# Substitutions in a minibinder against a nucleoside 2-deoxyribosyltransferase

The surface covered by this binder was formed mostly by helices, with nonpolar side chains lying among charged ones and a strand and some loops completing the site. It belongs to a nucleoside 2-deoxyribosyltransferase from a marine sediment metagenome. All structures and outcomes here were computed, and none rests on a binding measurement.

Target sequence: MSQIKKHRAYFSHIIRGKLGVNATSESMKFNNEKACSVAVLMRCVLPEISIYVPGENDLLISILYQDGRLKEEDILWGDCQIVKACDILIAFSPDGFISTGMRIEIDFANKHNIPVFIVKSAEGLMDIRATILKYLLRIK

Starting binder, 94 residues: MSLSLIFFLQLRKILAKSFKNKSSEEIYLQVKNEMEKVVSFAKKKGISKSKIKFVLEQVLESVLFQIEQNKDDPEEYKAAKVRKEVVEKFLKEL

Computed backbone of the complex, before any changes:
């Protein structure tokens, strides 16, 4: 990709997942690694836009969180500021589960008129990419 | 990975290829020939006519996006316009 991309998507995915407050550094690492792997394929399906993946650049945040210097609500607030800077939100829900963190991000996107697209897979994203691209052309 | 997704990704690769210092006629012929191979292979693999149409419509949206994004880049704009022409030809003849 040699072109500067004008549009950004927030890729909402589980981090703590079903374990919630019982999530460990290892379970969160697993969820982030899975999200990163899926994001590679999502970028192949939708190369026209930049996709922000929380799990790709979270080392500093996880150090601060594990050391007790950040609370979960601080992280979610920061993630929502990133959602606000994006043109769309893509929520990855392969089994239909939407975590509390994902729900907060989705509700925030809806409140700020940022379209939300829930997908279960790269195939699901392919099926809706025309809708996404038509929307993006309208706002620019 | 499904056959439809593989077919889509093959077409995307063709439609993203750089054509530095190529004429519109050279671009047209190259894209047409490469797409013919991929579409023919998809038919042989049993991808339905309706699914082939759907995927071609998805790549058309990509090309329309390329045209808008590259209005200030004459070489990329030329290539995107030619790609649109070829994709539309395949949709029309399907």
């Amino acid at each position: 990709m040699s072109q500067i991309k004008k549009h950004r998507a927030y890729f909402s995915h589980i981090i703590r997942g079903k374990l919630g407050v019982n999530a460990t550094s290892e379970s969160m690492k697993f969820n982030n690694e899975k999200a990163c792997s899926v994001a590679v394929l999502m970028r192949c399906v939708l190369p026209e836009i930049s996709i922000y993946v929380p799990g790709e650049n979270d080392l500093l945040i996880s150090i601060l969180y594990q050391d007790g210097r950040l609370k979960e609500e601080d992280i979610l607030w920061g993630d929502c500021q990133i959602v606000k800077a994006c043109d769309i939100l893509i929520a990855f829900s392969p089994d239909g589960f939407i975590s509390t963190g994902m729900r907060i991000e989705i509700d925030f996107a809806n409140k700020h008129n940022i379209p939300v697209f829930i997908v279960k897979s790269a195939e699901g994203l392919m099926d809706i990419r025309a809708t996404i691209l038509k929307y993006l052309l309208r706002i620019k | 990975m499904s056959l439809s997704l593989i077919f889509f990704l093959q077409l995307r690769k063709i439609l993203a290829k750089s054509f530095k210092n190529k004429s519109s006629e050279e671009i047209y012929l190259q894209v047409k020939n490469e797409m013919e191979k991929v579409v023919s292979f998809a038919k042989k693999k049993g991808i339905s006519k309706s699914k082939i149409k759907f995927v071609l419509e998805q790549v058309l949206e990509s090309v329309l996006f390329q045209i808008e994004q590259n209005k200030d880049d004459p070489e990329e704009y030329k290539a995107a316009k030619v790609r649109k022409e070829v994709v539309e030809k395949f949709l029309k003849e399907l």

On the binder's first helix, L5, F8, L9 and R12 lay against target residues including C44, V45, P47, E123 and M126. On its third helix, Q58, E61, S62 and F65 met the target's E48 and the stretch from R129 to L137.

Each candidate was compared with the template, meaning the best design up to that point, which was initially the starting binder. Substitutions always refer to the binder.

## L5W+L9A

Predicted affinity decreased with L5W+L9A. In the template's first helix, L5 rested against the target's E123 and L9 against its C44. The candidate could not be placed reliably, so its new contacts were unknown. Tryptophan may have crowded one spot while alanine left a gap at the other.

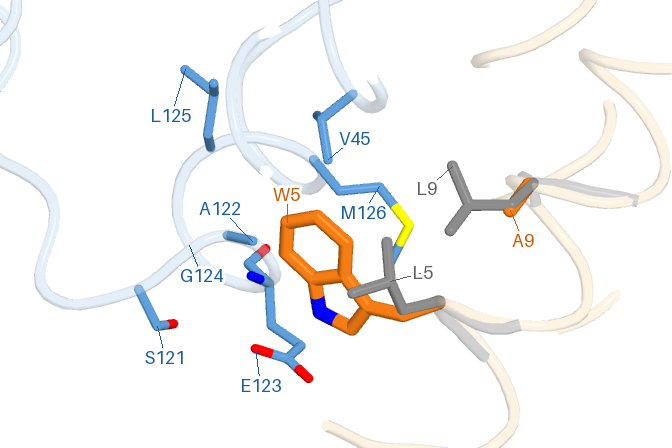
L5W+L9A overlaid on the template's pose near target V45, E123 and M126, with old side chains gray, new ones orange and target residues blue. In every panel, a dashed line is a polar contact in that particular model; only those that persist from model to model count as bonds in the text.

## R12M+F19M

R12M+F19M was predicted to improve binding greatly. R12, in the first helix, had formed a salt bridge with the target's E48 but also sat close to the positive R129. Methionine kept the contact with target P47 and carried no charge, so relief of repulsion may have outweighed the lost bridge. Loop position 19 had no lasting target contact with either residue, though an indirect effect remained possible.

Elsewhere, binder S2 gained a hydrogen bond to target E123, and binder L9 reached target V45. This candidate became the template.

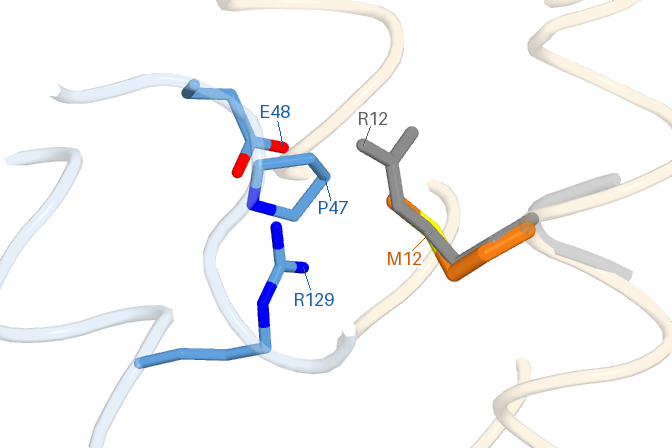
R12M beside target P47, E48 and R129.

## S18M+E61D+Q69N

With S18M+E61D+Q69N, predicted affinity was much lower, and no dependable binding position emerged. Binder S18 and Q69 had only grazed the target, whereas E61 in the third helix lay against target A130 and paired with K134. Aspartate keeps the charge but has less reach, which may have weakened that pairing.

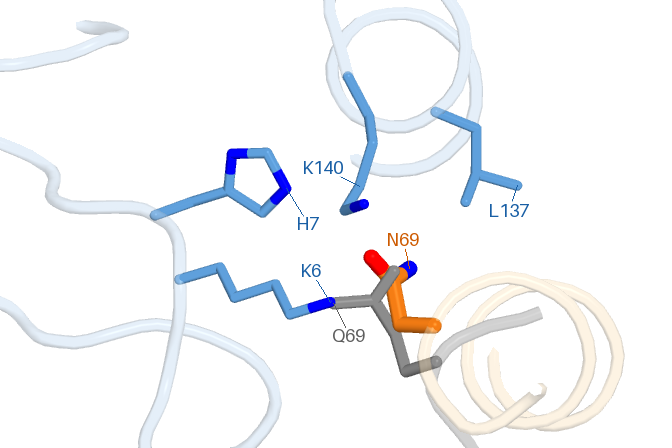
Q69N overlaid on the template's pose near target K6, H7, L137 and K140.

## S4G+F8I+M12G

S4G+F8I+M12G was expected to hurt badly, and the modelled complex was uncertain. These first-helix positions had supplied a hydrogen bond to target E123 (S4), cover for target V45, M126 and R129 (F8), and contact with target P47 (M12). Glycine has no side chain to offer and destabilizes helices, so both the surface and its support may have suffered.

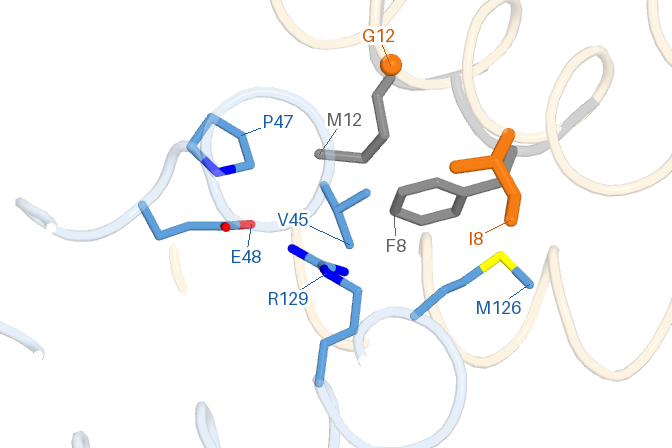
F8I and M12G overlaid on the template's pose near target V45, P47, M126 and R129.

## S2A+Q58A+F65Q

Predicted affinity decreased sharply for S2A+Q58A+F65Q, which found no convincing fit. The alanines removed side chains that had hydrogen-bonded to target E123 and to the backbone of target A130. Binder F65 had lain across the target's E48, L133 and L137, and polar glutamine was probably a poor partner for those leucines.

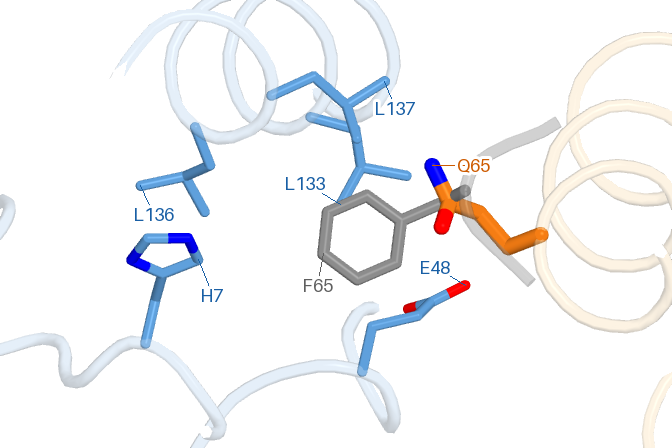
F65Q near target H7, E48, L133 and L137.

## M1Y+F8K

M1Y+F8K was predicted to impair binding severely, leaving the binder's position unresolved. Its terminal M1 had merely brushed target L41. Lysine at position 8 would bring a charge against the target's nonpolar V45 and M126 and next to its positive R129, making it the likelier culprit.

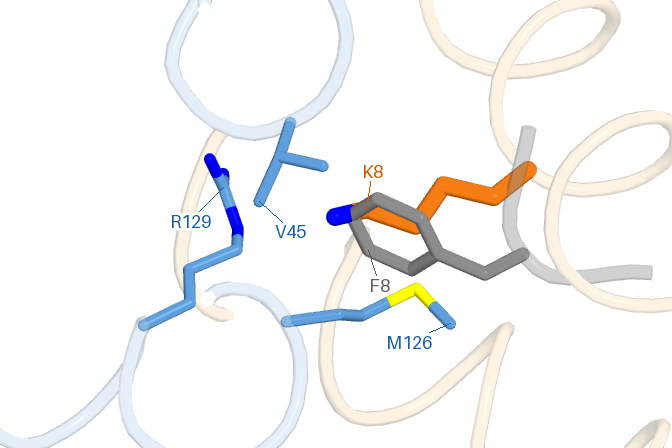
F8K near target V45, M126 and R129.

## F8A+N70S

Far lower predicted affinity followed F8A+N70S, again without a trustworthy complex. Binder N70 had been in only faint contact with target Q3. The loss of F8 seemed more consequential, because alanine's methyl group could hardly span the target's V45, M126 and R129.

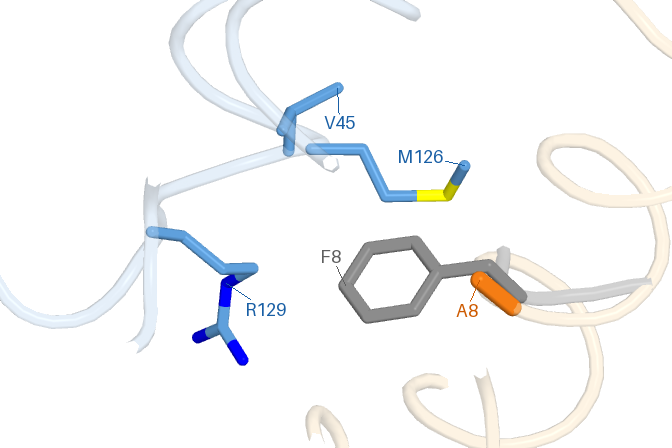
F8A overlaid on the template's pose near target V45, M126 and R129.

## S2D+Q58L+E76L

S2D+Q58L+E76L was expected to hurt considerably, and its placement was unreliable. Aspartate put a negative charge where binder S2 had bonded to the target's negative E123. Leucine could not reproduce the hydrogen bond from binder Q58 to the backbone of target A130. E76, in the fourth helix, had touched the target's M1. Any of these changes could have contributed.

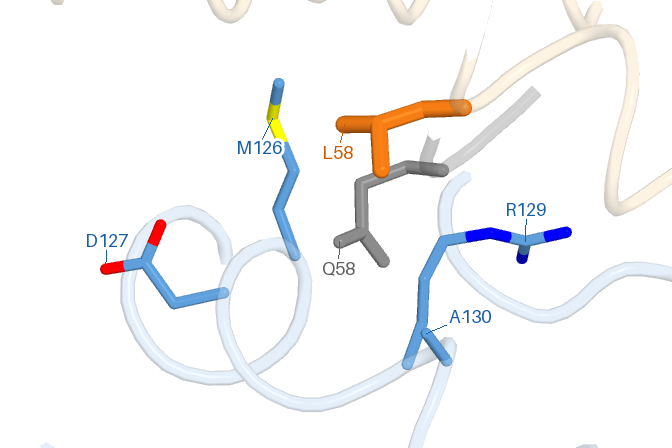
Q58L near target M126, D127, R129 and A130.

## F8Y+F65I+N70H

Predicted affinity was lower for F8Y+F65I+N70H, and the binder shifted on the target. Y8 kept the old ring's contacts and added hydrogen bonds to target R129 and the backbone of V45. However, I65 touched only target E48, giving up L133 and L137, and H70 made no persistent contact. Binder L9 also left target V45, and binder E68 left target L137. The new bonds apparently did not compensate for the lost nonpolar contact.

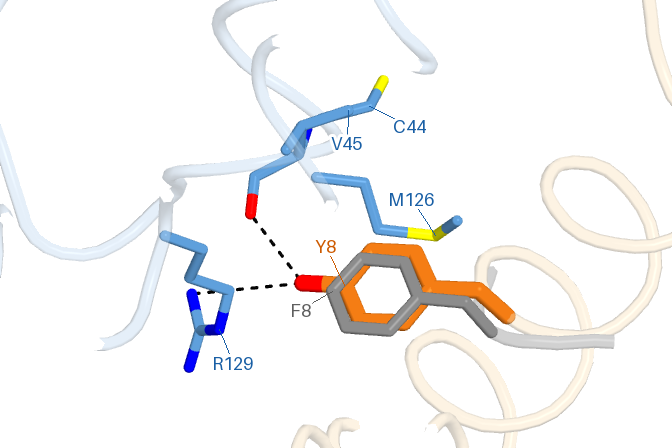
F8Y among target C44, V45, M126 and R129.

## F8I+F65Y+E76W

A large decrease in predicted affinity came with F8I+F65Y+E76W, which could not be positioned with confidence. Isoleucine branches near the backbone and may have fitted poorly against target V45, M126 and R129. Tyrosine retained a ring facing target L133 and L137, while tryptophan added bulk near target M1. Their separate effects could not be read from this result.

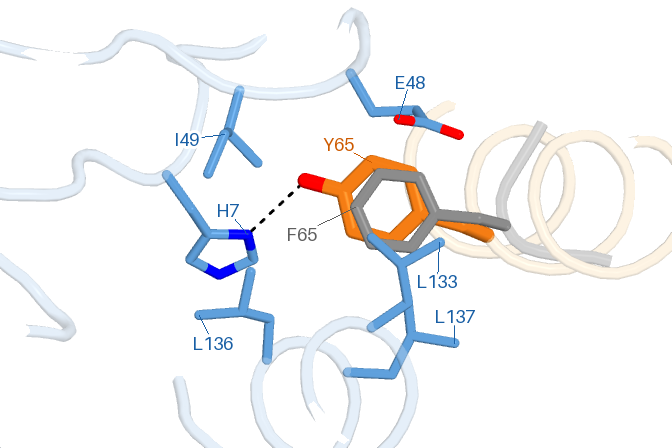
F65Y near target H7, E48, L133 and L137.

## Q58Y+E61Q+F65H

Q58Y+E61Q+F65H was predicted to impair binding strongly, and no clear arrangement was found. All of these changes fell on the third helix. They put a bulky ring beside target R129 and A130, removed the charge that paired with target K134, and offered target L133 and L137 a smaller, more polar ring. Each was a plausible cost.

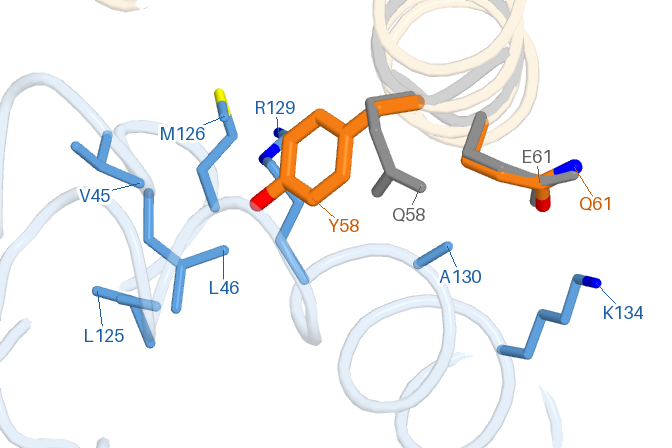
Q58Y and E61Q overlaid on the template's pose near target M126, R129, A130 and K134.

## L9I+F54Y+F65L

L9I+F54Y+F65L was expected to hurt. I9 held on to target C44 but lost V45, while Y54 turned a simple contact with target D127 into a hydrogen bond. L65 reached the same target residues as phenylalanine had. Elsewhere, binder L5 lost target M126, and binder Q58 lost its backbone hydrogen bond to target R129. A looser fit along both helices may explain the result.

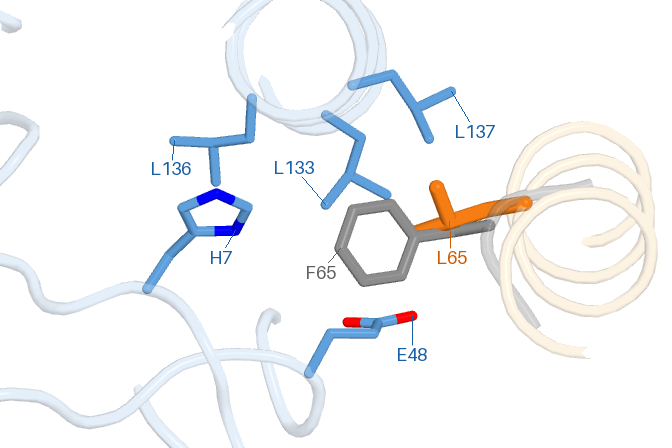
F65L near target E48, L133 and L137.

## F8H+L9M+Q58L

Predicted affinity was far lower with F8H+L9M+Q58L, whose position on the target remained doubtful. Histidine brought polarity to target V45 and M126, and methionine changed the shape facing target C44 and V45. Leucine again removed the amide that had bonded to the backbone of target A130. The chemistry suggested a mismatch at both positions 8 and 58.

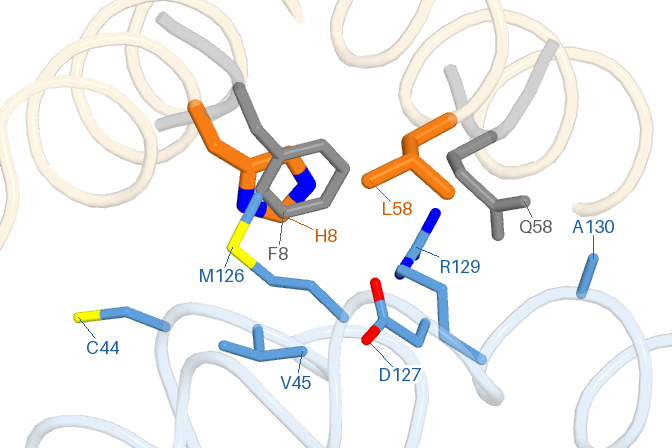
F8H and Q58L near target V45, M126, R129 and A130.

## A16N+Q58N+F65Y

Predicted affinity increased with A16N+Q58N+F65Y. The shorter N58 gave up the bond to target A130 but kept its backbone bond to R129, and it added hydrogen bonds to R129 and the backbone of M126. Y65 preserved the contacts with target E48, L133 and L137, while also meeting H7 and hydrogen-bonding to it. N16 only skimmed target P47, and binder E61 gained contact with target L133.

The added polar bonds, made without giving up nonpolar cover, probably accounted for the gain. Since F65Y had also appeared in a much poorer candidate, its companions evidently mattered. The template now carried A16N+Q58N+F65Y as well.

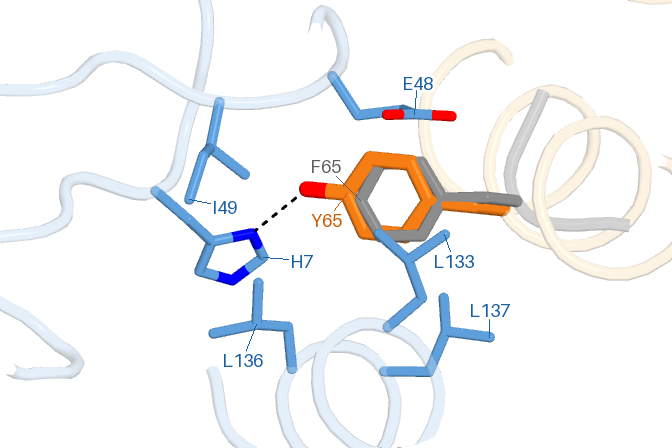
F65Y among target H7, E48, L133, L136 and L137.

## S62E+Y65F

S62E+Y65F was expected to hurt a great deal. Binder S62 had hydrogen-bonded to target E48, and glutamate instead set a like charge beside it, despite gaining a salt bridge with target R129. F65 lost target H7 altogether, and binder N58 lost its backbone bond to R129. Binder E61 regained its bridge to target K134, but the repulsion and missing hydrogen bonds seem to have dominated.

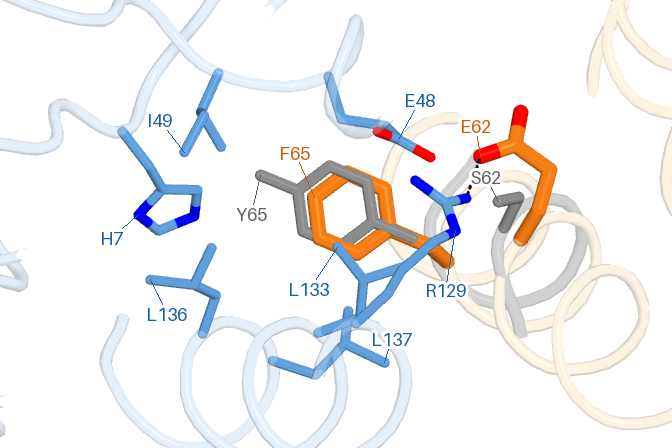
S62E and Y65F near target H7, E48, R129 and L133.

## N58Q+E61T

For N58Q+E61T, predicted affinity decreased. Glutamine returned to the backbone of target A130 and abandoned asparagine's bonds to M126 and R129. Threonine still touched target A130 and L133 but no longer reached K134. The result was consistent with the shorter amide suiting position 58, although T61 may have shared the blame.

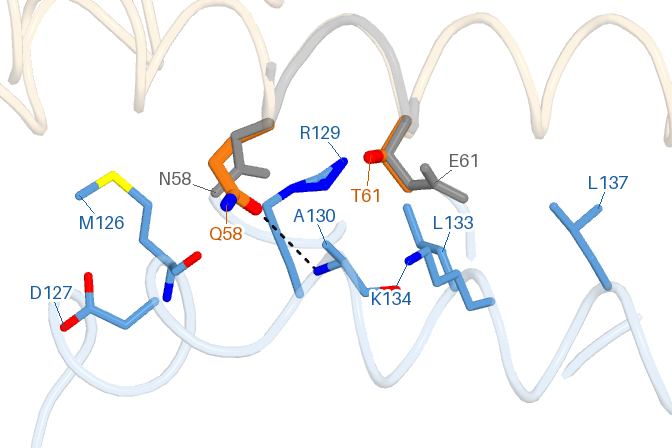
N58Q and E61T near target M126, R129, A130 and K134.

## S4K+Q69V

S4K+Q69V was predicted to improve binding. In this template, S4 had made only glancing contact with target M126. Lysine lay against that residue and formed salt bridges with the target's E123 and D127, a natural match for this acidic edge. On the third helix, V69 settled against target K6, which glutamine had only brushed. Either could have supplied the gain, and both were carried forward.

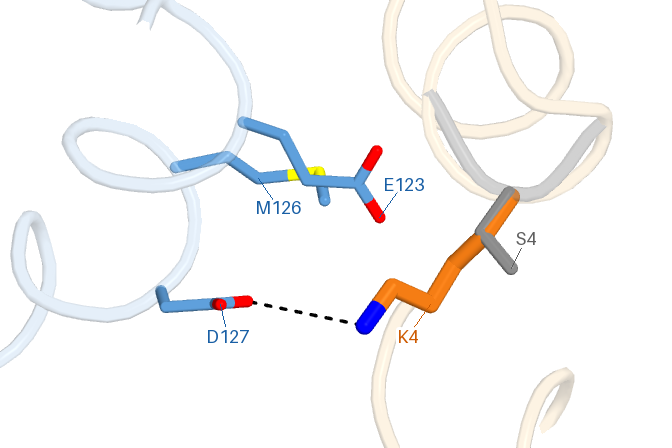
S4K beside target E123, M126 and D127.

## F8L+L9I+N70R

Predicted affinity was higher with F8L+L9I+N70R. L8 kept target M126 and R129 but released V45, which I9 still covered along with C44. R70 rested against target Q3 in place of a hydrogen bond. Elsewhere, binder M1, L5 and N16 gained contact with target L41, A122 and P47, respectively. Binder K4 lost its salt bridges, and binder M12 lost contact with target R129.

With gains and losses mixed, the contacts did not fully explain the outcome. Leucine, nonpolar and unbranched near the backbone, may have let the first helix settle more closely. This candidate became the template.

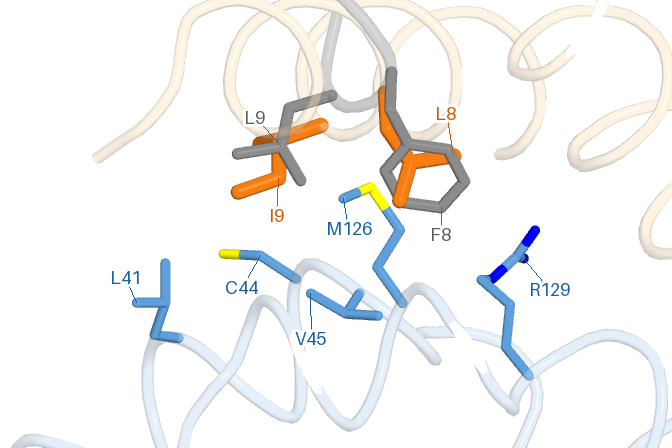
F8L and L9I near target L41, C44, V45, M126 and R129.

## K20T+Y65N

K20T+Y65N was predicted to impair binding markedly. Loop position 20 had no regular target contact before or after. N65 still touched target E48 and L137 but lost L133, L136 and H7, including the hydrogen bond. Binder N16 and Q66 also lost their bonds to target E48. Removing the tyrosine was the probable cause, as asparagine was too small and polar to cover the same area.

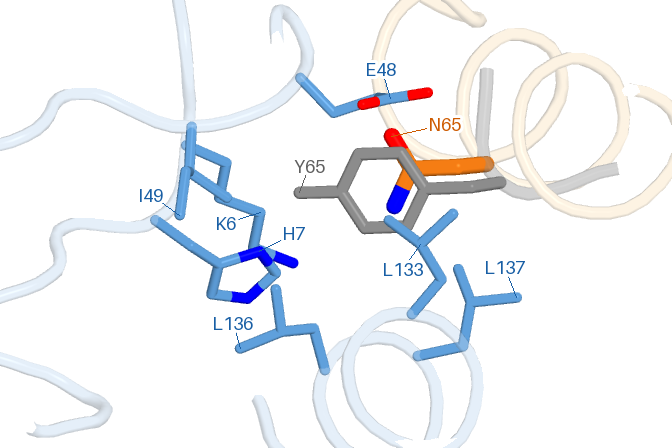
Y65N near target H7, E48, L133, L136 and L137.

## The resulting design

The best design overall was the template that emerged from F8L+L9I+N70R. It carried S4K+F8L+L9I+R12M+A16N+F19M+Q58N+F65Y+Q69V+N70R, had a confidently modelled interface, and was far higher in predicted affinity than the starting binder.

Final sequence: MSLKLIFLIQLMKILNKSMKNKSSEEIYLQVKNEMEKVVSFAKKKGISKSKIKFVLENVLESVLYQIEVRKDDPEEYKAAKVRKEVVEKFLKEL

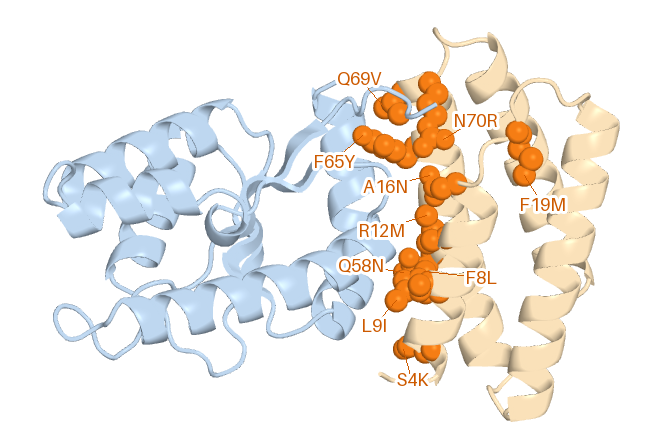
The whole final complex, with the target pale blue, the binder pale orange and side chains that differ from the start as orange spheres.

## What this target wants from a binder

The predictions favored a nonpolar face on the first helix, with binder L5, L8, I9 and M12 covering the target's C44, V45, P47, A122 and M126. Position 8 did well with leucine or phenylalanine, and position 12 with uncharged methionine. Lysine suited position 4, although its salt bridges did not persist in the final model.

On the third helix, they favored asparagine at 58 to bond with target R129, glutamate at 61 beside target A130, and a small neutral hydrogen-bonding residue at 62 near target E48 and R129. Tyrosine at 65 covered the target's L133, L136 and L137 while bonding to H7.

Because substitutions always came in groups, these preferences remain inferences. The predictions argued against glycines in the first helix, against tiny, polar, charged or β-branched residues at 8, and against replacing the ring at 65 with smaller or polar side chains. They also disfavored placing like charges near target E48 or R129, even when a salt bridge came with them.